# Designing an antibody against a bacterial DNA repair methyltransferase

The target is a bacterial methylated-DNA--protein-cysteine methyltransferase, which repairs DNA by transferring a stray methyl group onto one of its own cysteines.

Target sequence: MTDKTASELKEYFSGRRKSFDIPLAPQGTQFQRNVWDALCQIPYGETRTYKEIAKAIGKPNASRAVGMANNKNSILLLIPCHRVIGSNGSLVGYAGGIDIKEKLLQLEQNNKFTEE

The starting antibody Fv: VH: DVQLQESGPSLVKPSQTLSLTCSVTGDSISRNFWSWIRKFPGNRLEYMGYVFGGRTTYYNPSLKSRISITRDTSKNQYYLDLNSVTTEDTATYYCANLPRDYWGQGTLVTVSA VL: DIVLTQSPATLSVTPGNSVSLSCRASQSVSGFLHWYQQKSHESPRLLIKYVTTRESGIPSRFRGRGRGTRFRLSINSVETEDFGMYFCQQSNRRPYTFGGGTKLEIK

Predicted starting complex, target first:
Amino acid sequence: MTDKTASELKEYFSGRRKSFDIPLAPQGTQFQRNVWDALCQIPYGETRTYKEIAKAIGKPNASRAVGMANNKNSILLLIPCHRVIGSNGSLVGYAGGIDIKEKLLQLEQNNKFTEE
Amino acid sequence: DVQLQESGPSLVKPSQTLSLTCSVTGDSISRNFWSWIRKFPGNRLEYMGYVFGGRTTYYNPSLKSRISITRDTSKNQYYLDLNSVTTEDTATYYCANLPRDYWGQGTLVTVSA
Amino acid sequence: DIVLTQSPATLSVTPGNSVSLSCRASQSVSGFLHWYQQKSHESPRLLIKYVTTRESGIPSRFRGRGRGTRFRLSINSVETEDFGMYFCQQSNRRPYTFGGGTKLEIK
């Protein structure tokens, strides 16, 4: 599993991998798991707002709680919390830092149409 | 297909504000990174900054006291304002979406007394 | 700031021959190194992204390699359409920076 994860991350950072074939079992509250499941539905090279995620999980007034759950994600990249942006469309908080989030979004947008 | 086009004056006097508009078609500026880059005489390129989504900005520190990048999502346009220009600001200015390789045609702005 | 130093400044070549362009970074760019071409009166055009990945539509005669702080762009069997300016660019650390360029011209 560690060797497969390292290999898939290398492919991701070259721009050639768009999804991961690695089983996940993140621990958290039911609300947190619902948020993380919704994050996993965001396509490569796309973004969603915290408000859109809150709506998708059936709690449209919970944008701040979604942001908090997003920051509790312990499995960066595999659960794509970097694909979530502020409810006003701004580039906001990421557990790995805003500069890393910027790089990941640019990588995905640059390679959205690159063949895997 | 995404297209970007710069517009604005080609001649600006020293100490004035250089103001440019980038008009975008084929994509919404409410997401992604929308940048300004300039090319000086002598082929030196400088990344000036970006606006992300609709609200987050980044400015090159060499310009941070003089530069402003703003946008109007209803017009699908974003803007460059560069204050207090000198002749050293003479350059070809490009708007660009650089995670994806989309550039405007470039506009030469001359700063001359 | 990360300084990108390109060499040579000018490279004269007869079409059909191969060339290699150098880009050296003052500190690591962690694979966030890209190559652009700019022909006269045109906007820059992305050739190679993330050190080695060709942009869609770029001929296979363009190849990128390198790691850490030293990078190269190779053009095998240069064609007349390849003449122009070549810039490396890094997006690893703000401010994003460009190299000074290499002019590829006919010998």

The site centres on the target's helical stretch from D99 to N111, flanked by strand and loop residues I85 to L91 and the region around T47. Numbering runs sequentially along each chain. Residues marked heavy or light belong to the antibody, and all others to the target.

Every structure and binding effect here is computed, and however plausible, none has been measured. Each mutant is built from, and compared with, the best design so far, called the incumbent.

## Heavy P99A

Q: Is heavy P99A predicted to be a poorer binder than the starting design?

A: No, a better one, and it becomes the incumbent. In CDR-H3, proline rests against Q106 and makes backbone hydrogen bonds to N110. Alanine keeps one of these bonds and nestles against Q106, Q109 and N110. Dropping the rigid ring may let the loop settle along the helix, though a few peripheral contacts are lost.

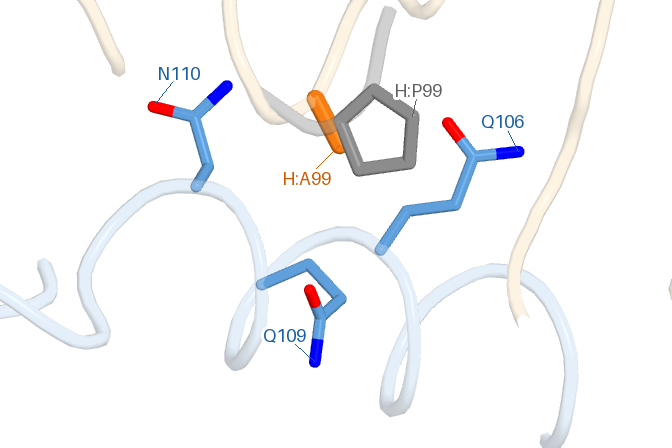
Heavy P99A beside Q106, Q109 and N110, with the old side chain gray, the new one orange and target residues blue. Dashes in these pictures mark polar contacts in a single prediction; the text goes by what most predictions agree on, which may be fewer bonds.

## Heavy N32K/R55G

Q: If heavy N32K/R55G were made, would its predicted grip loosen?

A: No, it would tighten, and both substitutions carry forward. In CDR-H1, asparagine hydrogen-bonds to Q109, which lysine only grazes. In CDR-H2, arginine brushes N88 and S90, while glycine makes no lasting contact. The benefit may be indirect: heavy R31 gains a hydrogen bond to the T47 backbone, a salt bridge with E52 and contact with I85. Neither substitution can be credited alone.

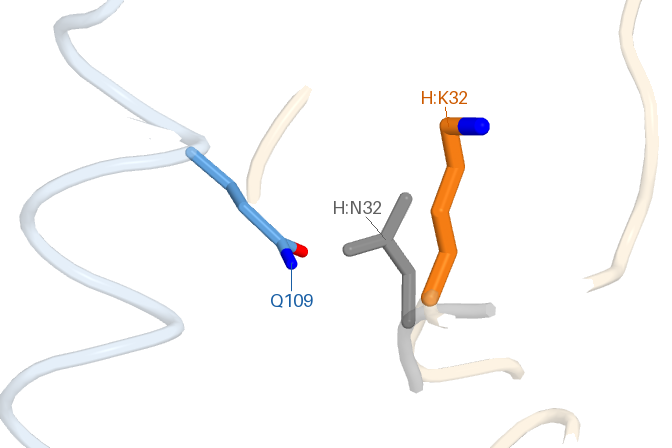
Heavy N32K beside Q109.

## Heavy T56V

Q: Would heavy T56V be expected to bind weaker than the incumbent, or stronger?

A: Much weaker, most likely. This CDR-H2 threonine lies against L91 and hydrogen-bonds to its backbone. Valine is similar in shape but has no hydroxyl, and touches G89 instead. Heavy F33 also loses L91, and heavy G54 its backbone bond to G89, suggesting that the hydroxyl anchors this whole edge.

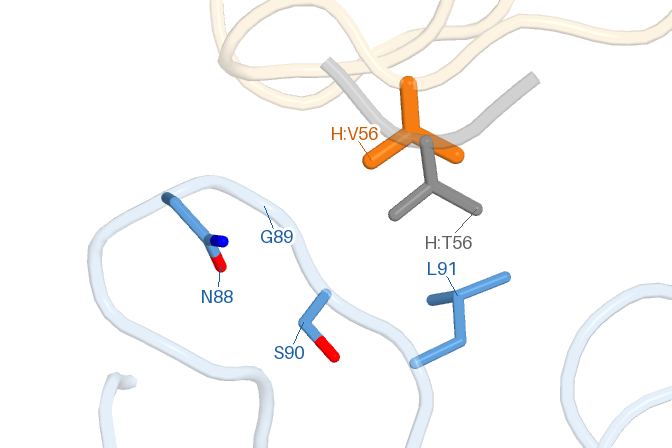
Heavy T56V beside N88, G89, S90 and L91.

## Heavy R100F

Q: Is heavy R100F modelled as a poorer binder than the incumbent?

A: Yes, poorer. The CDR-H3 arginine leans on F113, but phenylalanine finds no stable partner. New contacts with Q106 and D99 appear elsewhere, while backbone bonds to Q109 and G89 disappear. A stiff, greasy ring may suit this spot less than a flexible, charged chain.

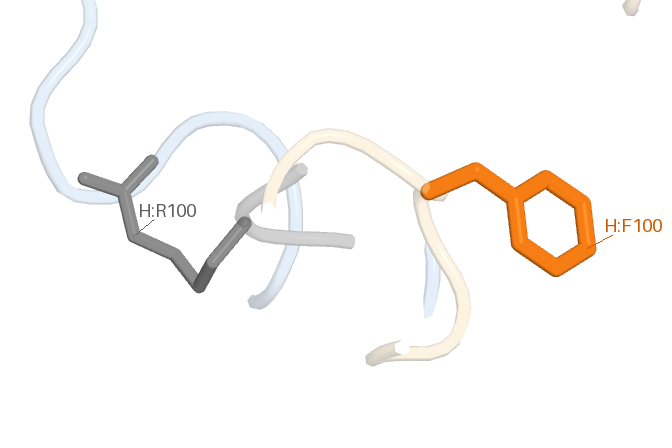
Heavy R100F, with the old binder laid onto the new pose and no target residue close enough to draw.

## Heavy Y50N

Q: Would heavy Y50N be expected to lose grip on the target?

A: No, its grip would tighten, making it the new incumbent. In CDR-H2, tyrosine both presses against E102 and hydrogen-bonds to it, whereas asparagine keeps just the bond. Light Y50 gains contact with N111 and light R94 with D99, although light Y96 loses its bond to Q106. A compact donor may serve the carboxylate with less crowding.

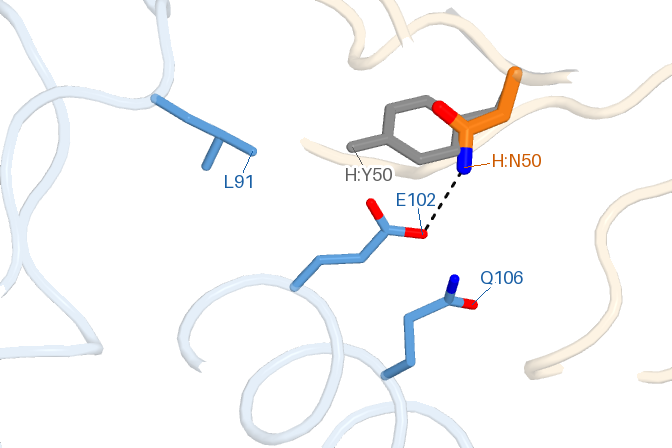
Heavy Y50N beside L91, E102 and Q106.

## Heavy G54R with light Y96F

Q: Would heavy G54R with light Y96F be predicted to bind weaker, or stronger?

A: Far weaker, most likely, and no reliable binding pose emerges. The CDR-H2 glycine skims N88, G89 and S90, where arginine may be too bulky. In CDR-L3, phenylalanine lacks the hydroxyl through which tyrosine bonds to E102. Either change, or both, could be responsible.

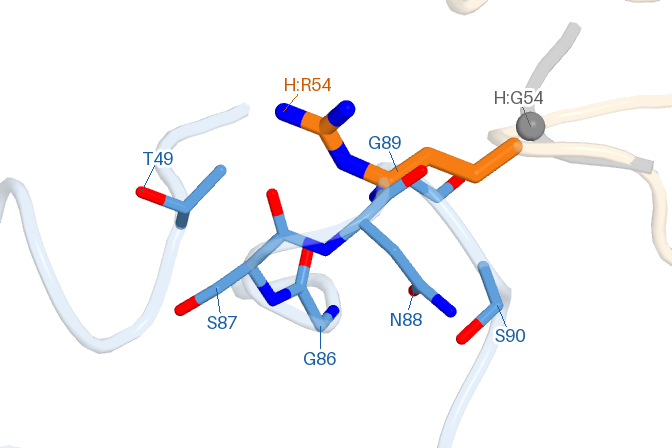
Heavy G54R, laid onto the earlier design's pose, near T49 and G86 to S90.

## Heavy R31G/A99P

Q: Is heavy R31G/A99P computed to be a poorer binder?

A: Yes, poorer, despite added light-chain contacts. Glycine keeps the CDR-H1 backbone bond to Q109 but gives up arginine's contacts with T47, E52 and I85. The restored proline touches N110 but loses Q109. The first mutant suggests that proline bears some of the cost, so the arginine's share is uncertain.

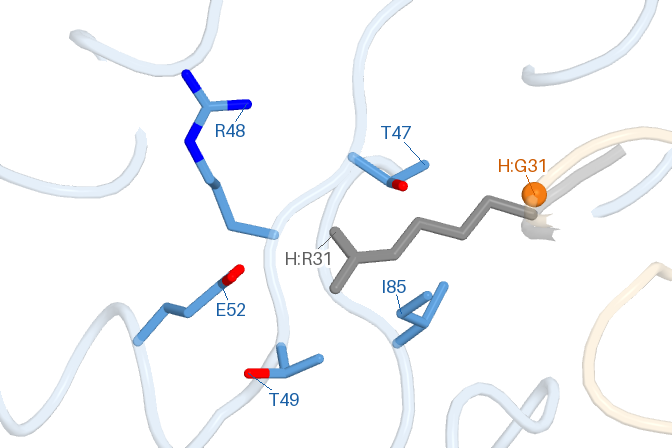
Heavy R31G beside T47, R48, T49, E52 and I85.

## Heavy Y58L

Q: If heavy Y58L were made, would its modelled grip loosen?

A: Yes, greatly. The CDR-H2 tyrosine only grazes E102, and leucine sits more firmly against it. Light R94 gains a salt bridge with D99, while light Y50 loses N111. These contacts do not explain so large a drop, though a purely hydrophobic group may be a poor neighbour for a carboxylate.

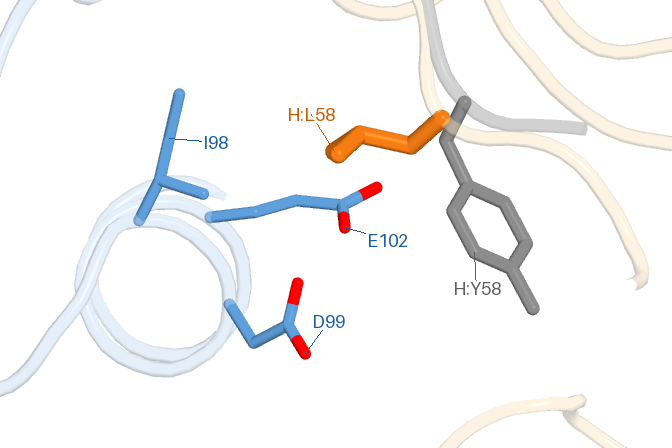
Heavy Y58L beside I98, D99 and E102.

## Light T53S

Q: Would light T53S be expected to bind weaker, or stronger?

A: Probably neither, so the incumbent stays. This CDR-L2 threonine makes only glancing contact with S14 and T114, and serine still brushes S14. The methyl group seems to matter little at this rim.

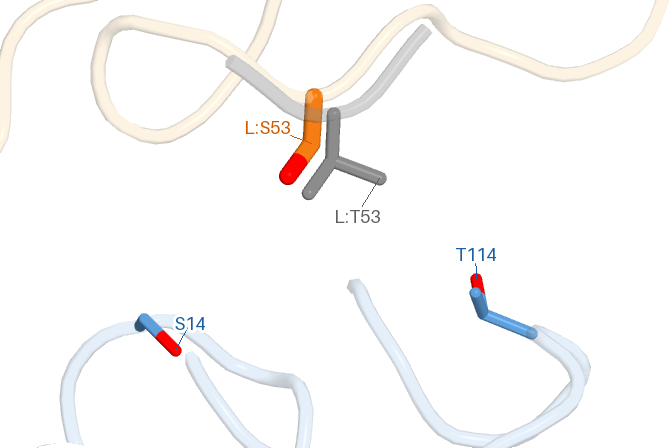
Light T53S beside S14 and T114.

## Light Y50R/N92L

Q: Is light Y50R/N92L predicted to be a poorer binder?

A: Yes, far poorer, with no trustworthy placement on the target. The CDR-L2 tyrosine covers S14, L107, N110 and N111, a patch that flexible arginine may fill badly. The CDR-L3 asparagine bonds to K103 through both backbone and side chain, and leucine cannot supply the side-chain bond. The two effects cannot be separated here.

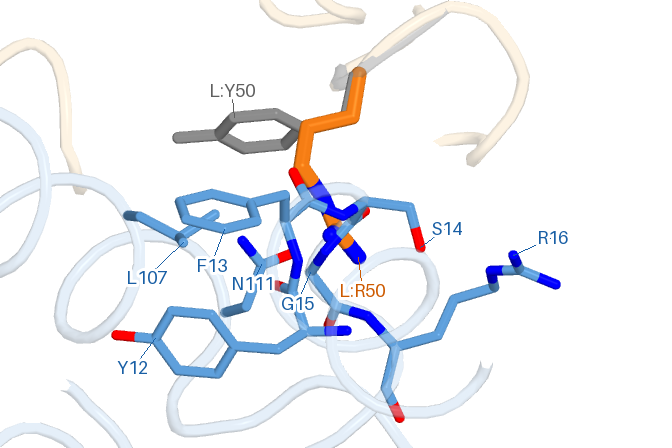
Light Y50R, laid onto the earlier design's pose, near Y12 to R16, L107 and N111.

## Light Y50N

Q: Would light Y50N be expected to lose grip?

A: Yes, severely, and the complex cannot be modelled with confidence. Asparagine is probably too small to span S14, L107, N110 and N111. The same substitution helps at heavy position 50, where a hydrogen bond seems sufficient, but here the broad ring itself appears to matter.

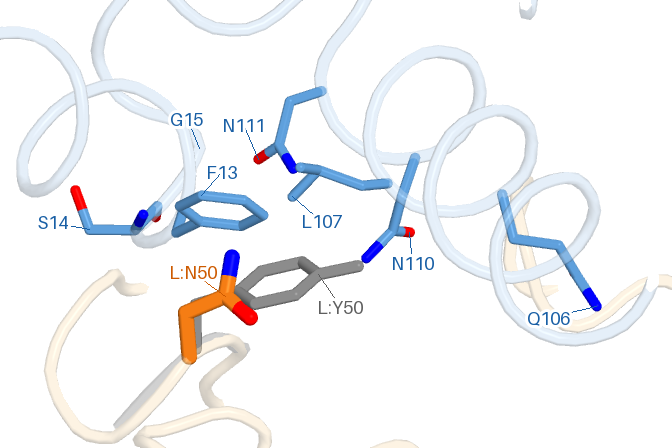
Light Y50N, laid onto the earlier design's pose, near F13 to G15, Q106, L107, N110 and N111.

## Heavy F33V

Q: Would heavy F33V be predicted to bind weaker, or stronger?

A: Far weaker, most likely, with no dependable pose. The CDR-H1 phenylalanine sits among L91, E102, L105 and Q106, bridging strand and helix. Valine is hydrophobic too, but its short reach probably leaves a hollow at the centre of the interface.

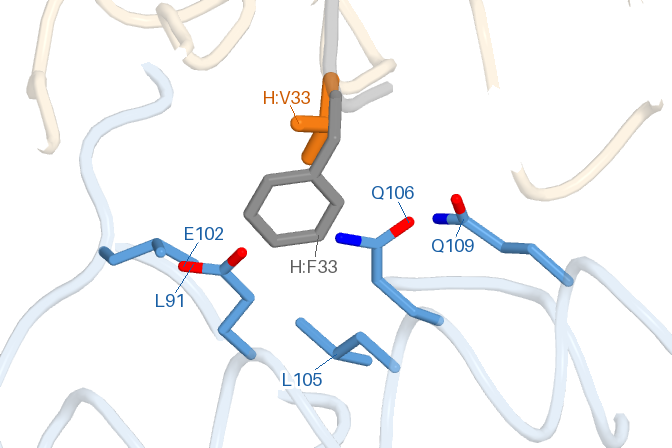
Heavy F33V, laid onto the earlier design's pose, near L91, E102, L105, Q106 and Q109.

## Heavy G54M

Q: Is heavy G54M modelled as a poorer binder?

A: Yes, poorer. Glycine just skims N88 to S90, while methionine adds firm contact with N88, to no benefit. Together with the earlier arginine mutant, this suggests that the loop needs glycine's small size or backbone freedom.

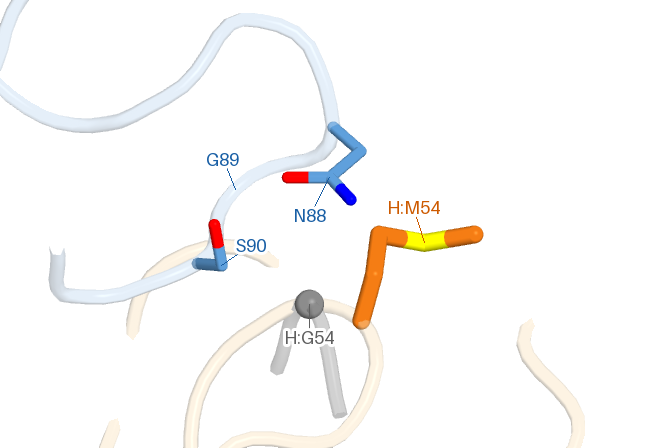
Heavy G54M beside N88, G89 and S90.

## Light F32L

Q: If light F32L were made, would its predicted grip loosen?

A: Yes, greatly. The CDR-L1 phenylalanine touches both F13 and K103, but leucine reaches only K103, and light Y50 loses S14. The flat ring probably secures this corner by meeting the target's own aromatic side chain.

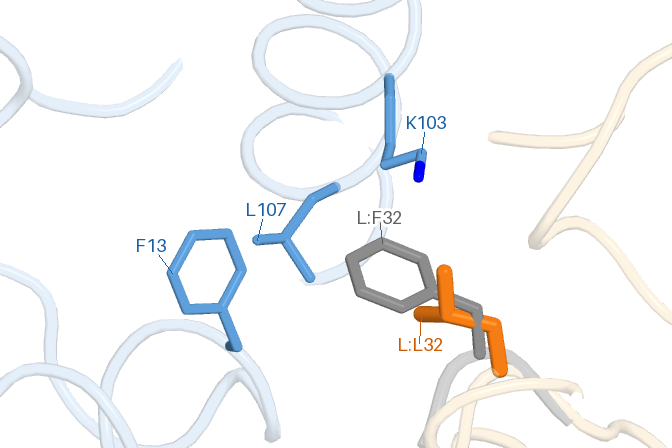
Light F32L beside F13, K103 and L107.

## Heavy R100K

Q: Would heavy R100K be expected to bind weaker, or stronger?

A: Probably neither, and the incumbent stays. Lysine loses arginine's contact with F113, as phenylalanine does, yet at no evident cost. Positive charge or flexibility may therefore matter more than that contact.

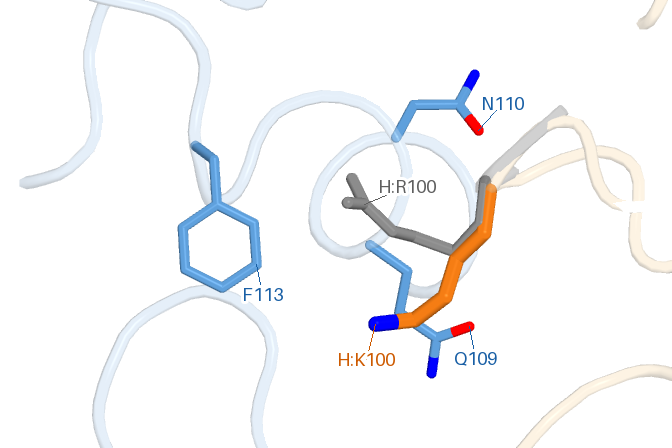
Heavy R100K near Q109, N110 and F113.

## The resulting design

The best design carries heavy N32K/Y50N/R55G/P99A and an unchanged light chain. It is predicted to bind far better than the start, with moderate confidence in the modelled interface.

Final sequence: VH: DVQLQESGPSLVKPSQTLSLTCSVTGDSISRKFWSWIRKFPGNRLEYMGNVFGGGTTYYNPSLKSRISITRDTSKNQYYLDLNSVTTEDTATYYCANLARDYWGQGTLVTVSA VL: DIVLTQSPATLSVTPGNSVSLSCRASQSVSGFLHWYQQKSHESPRLLIKYVTTRESGIPSRFRGRGRGTRFRLSINSVETEDFGMYFCQQSNRRPYTFGGGTKLEIK

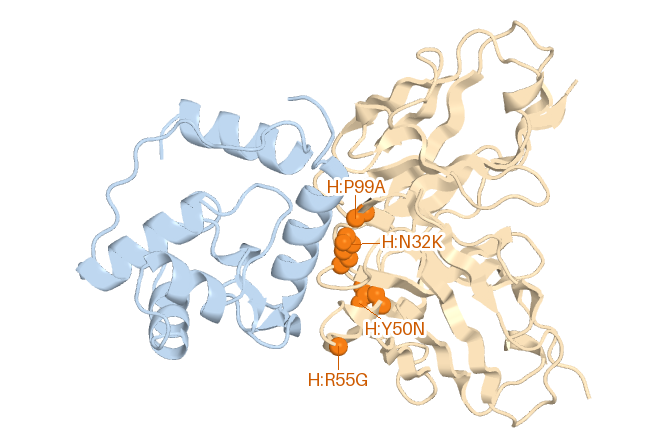
The whole final complex, with the target pale blue, the binder pale orange and side chains that differ from the start as orange spheres.

## What this target wants

The predictions favor aromatic rings at heavy F33 between L91 and the helix, light F32 against F13 and K103, and light Y50 over L107 and its neighbours. They also favor keeping heavy Y58, for less evident reasons.

Among polar contacts, they favor a hydroxyl at heavy T56 for the L91 backbone and a compact donor at heavy N50 for E102. Light R94 and Y96 also engage E102, light N92 bonds to K103, and heavy R31 pairs with E52, though none of these four is tested alone.

Small residues are preferred at heavy G54 and A99, and either arginine or lysine serves at heavy position 100. The changes to avoid are shrinking those three rings, removing the hydroxyl that meets L91, and adding bulk beside N88 to S90.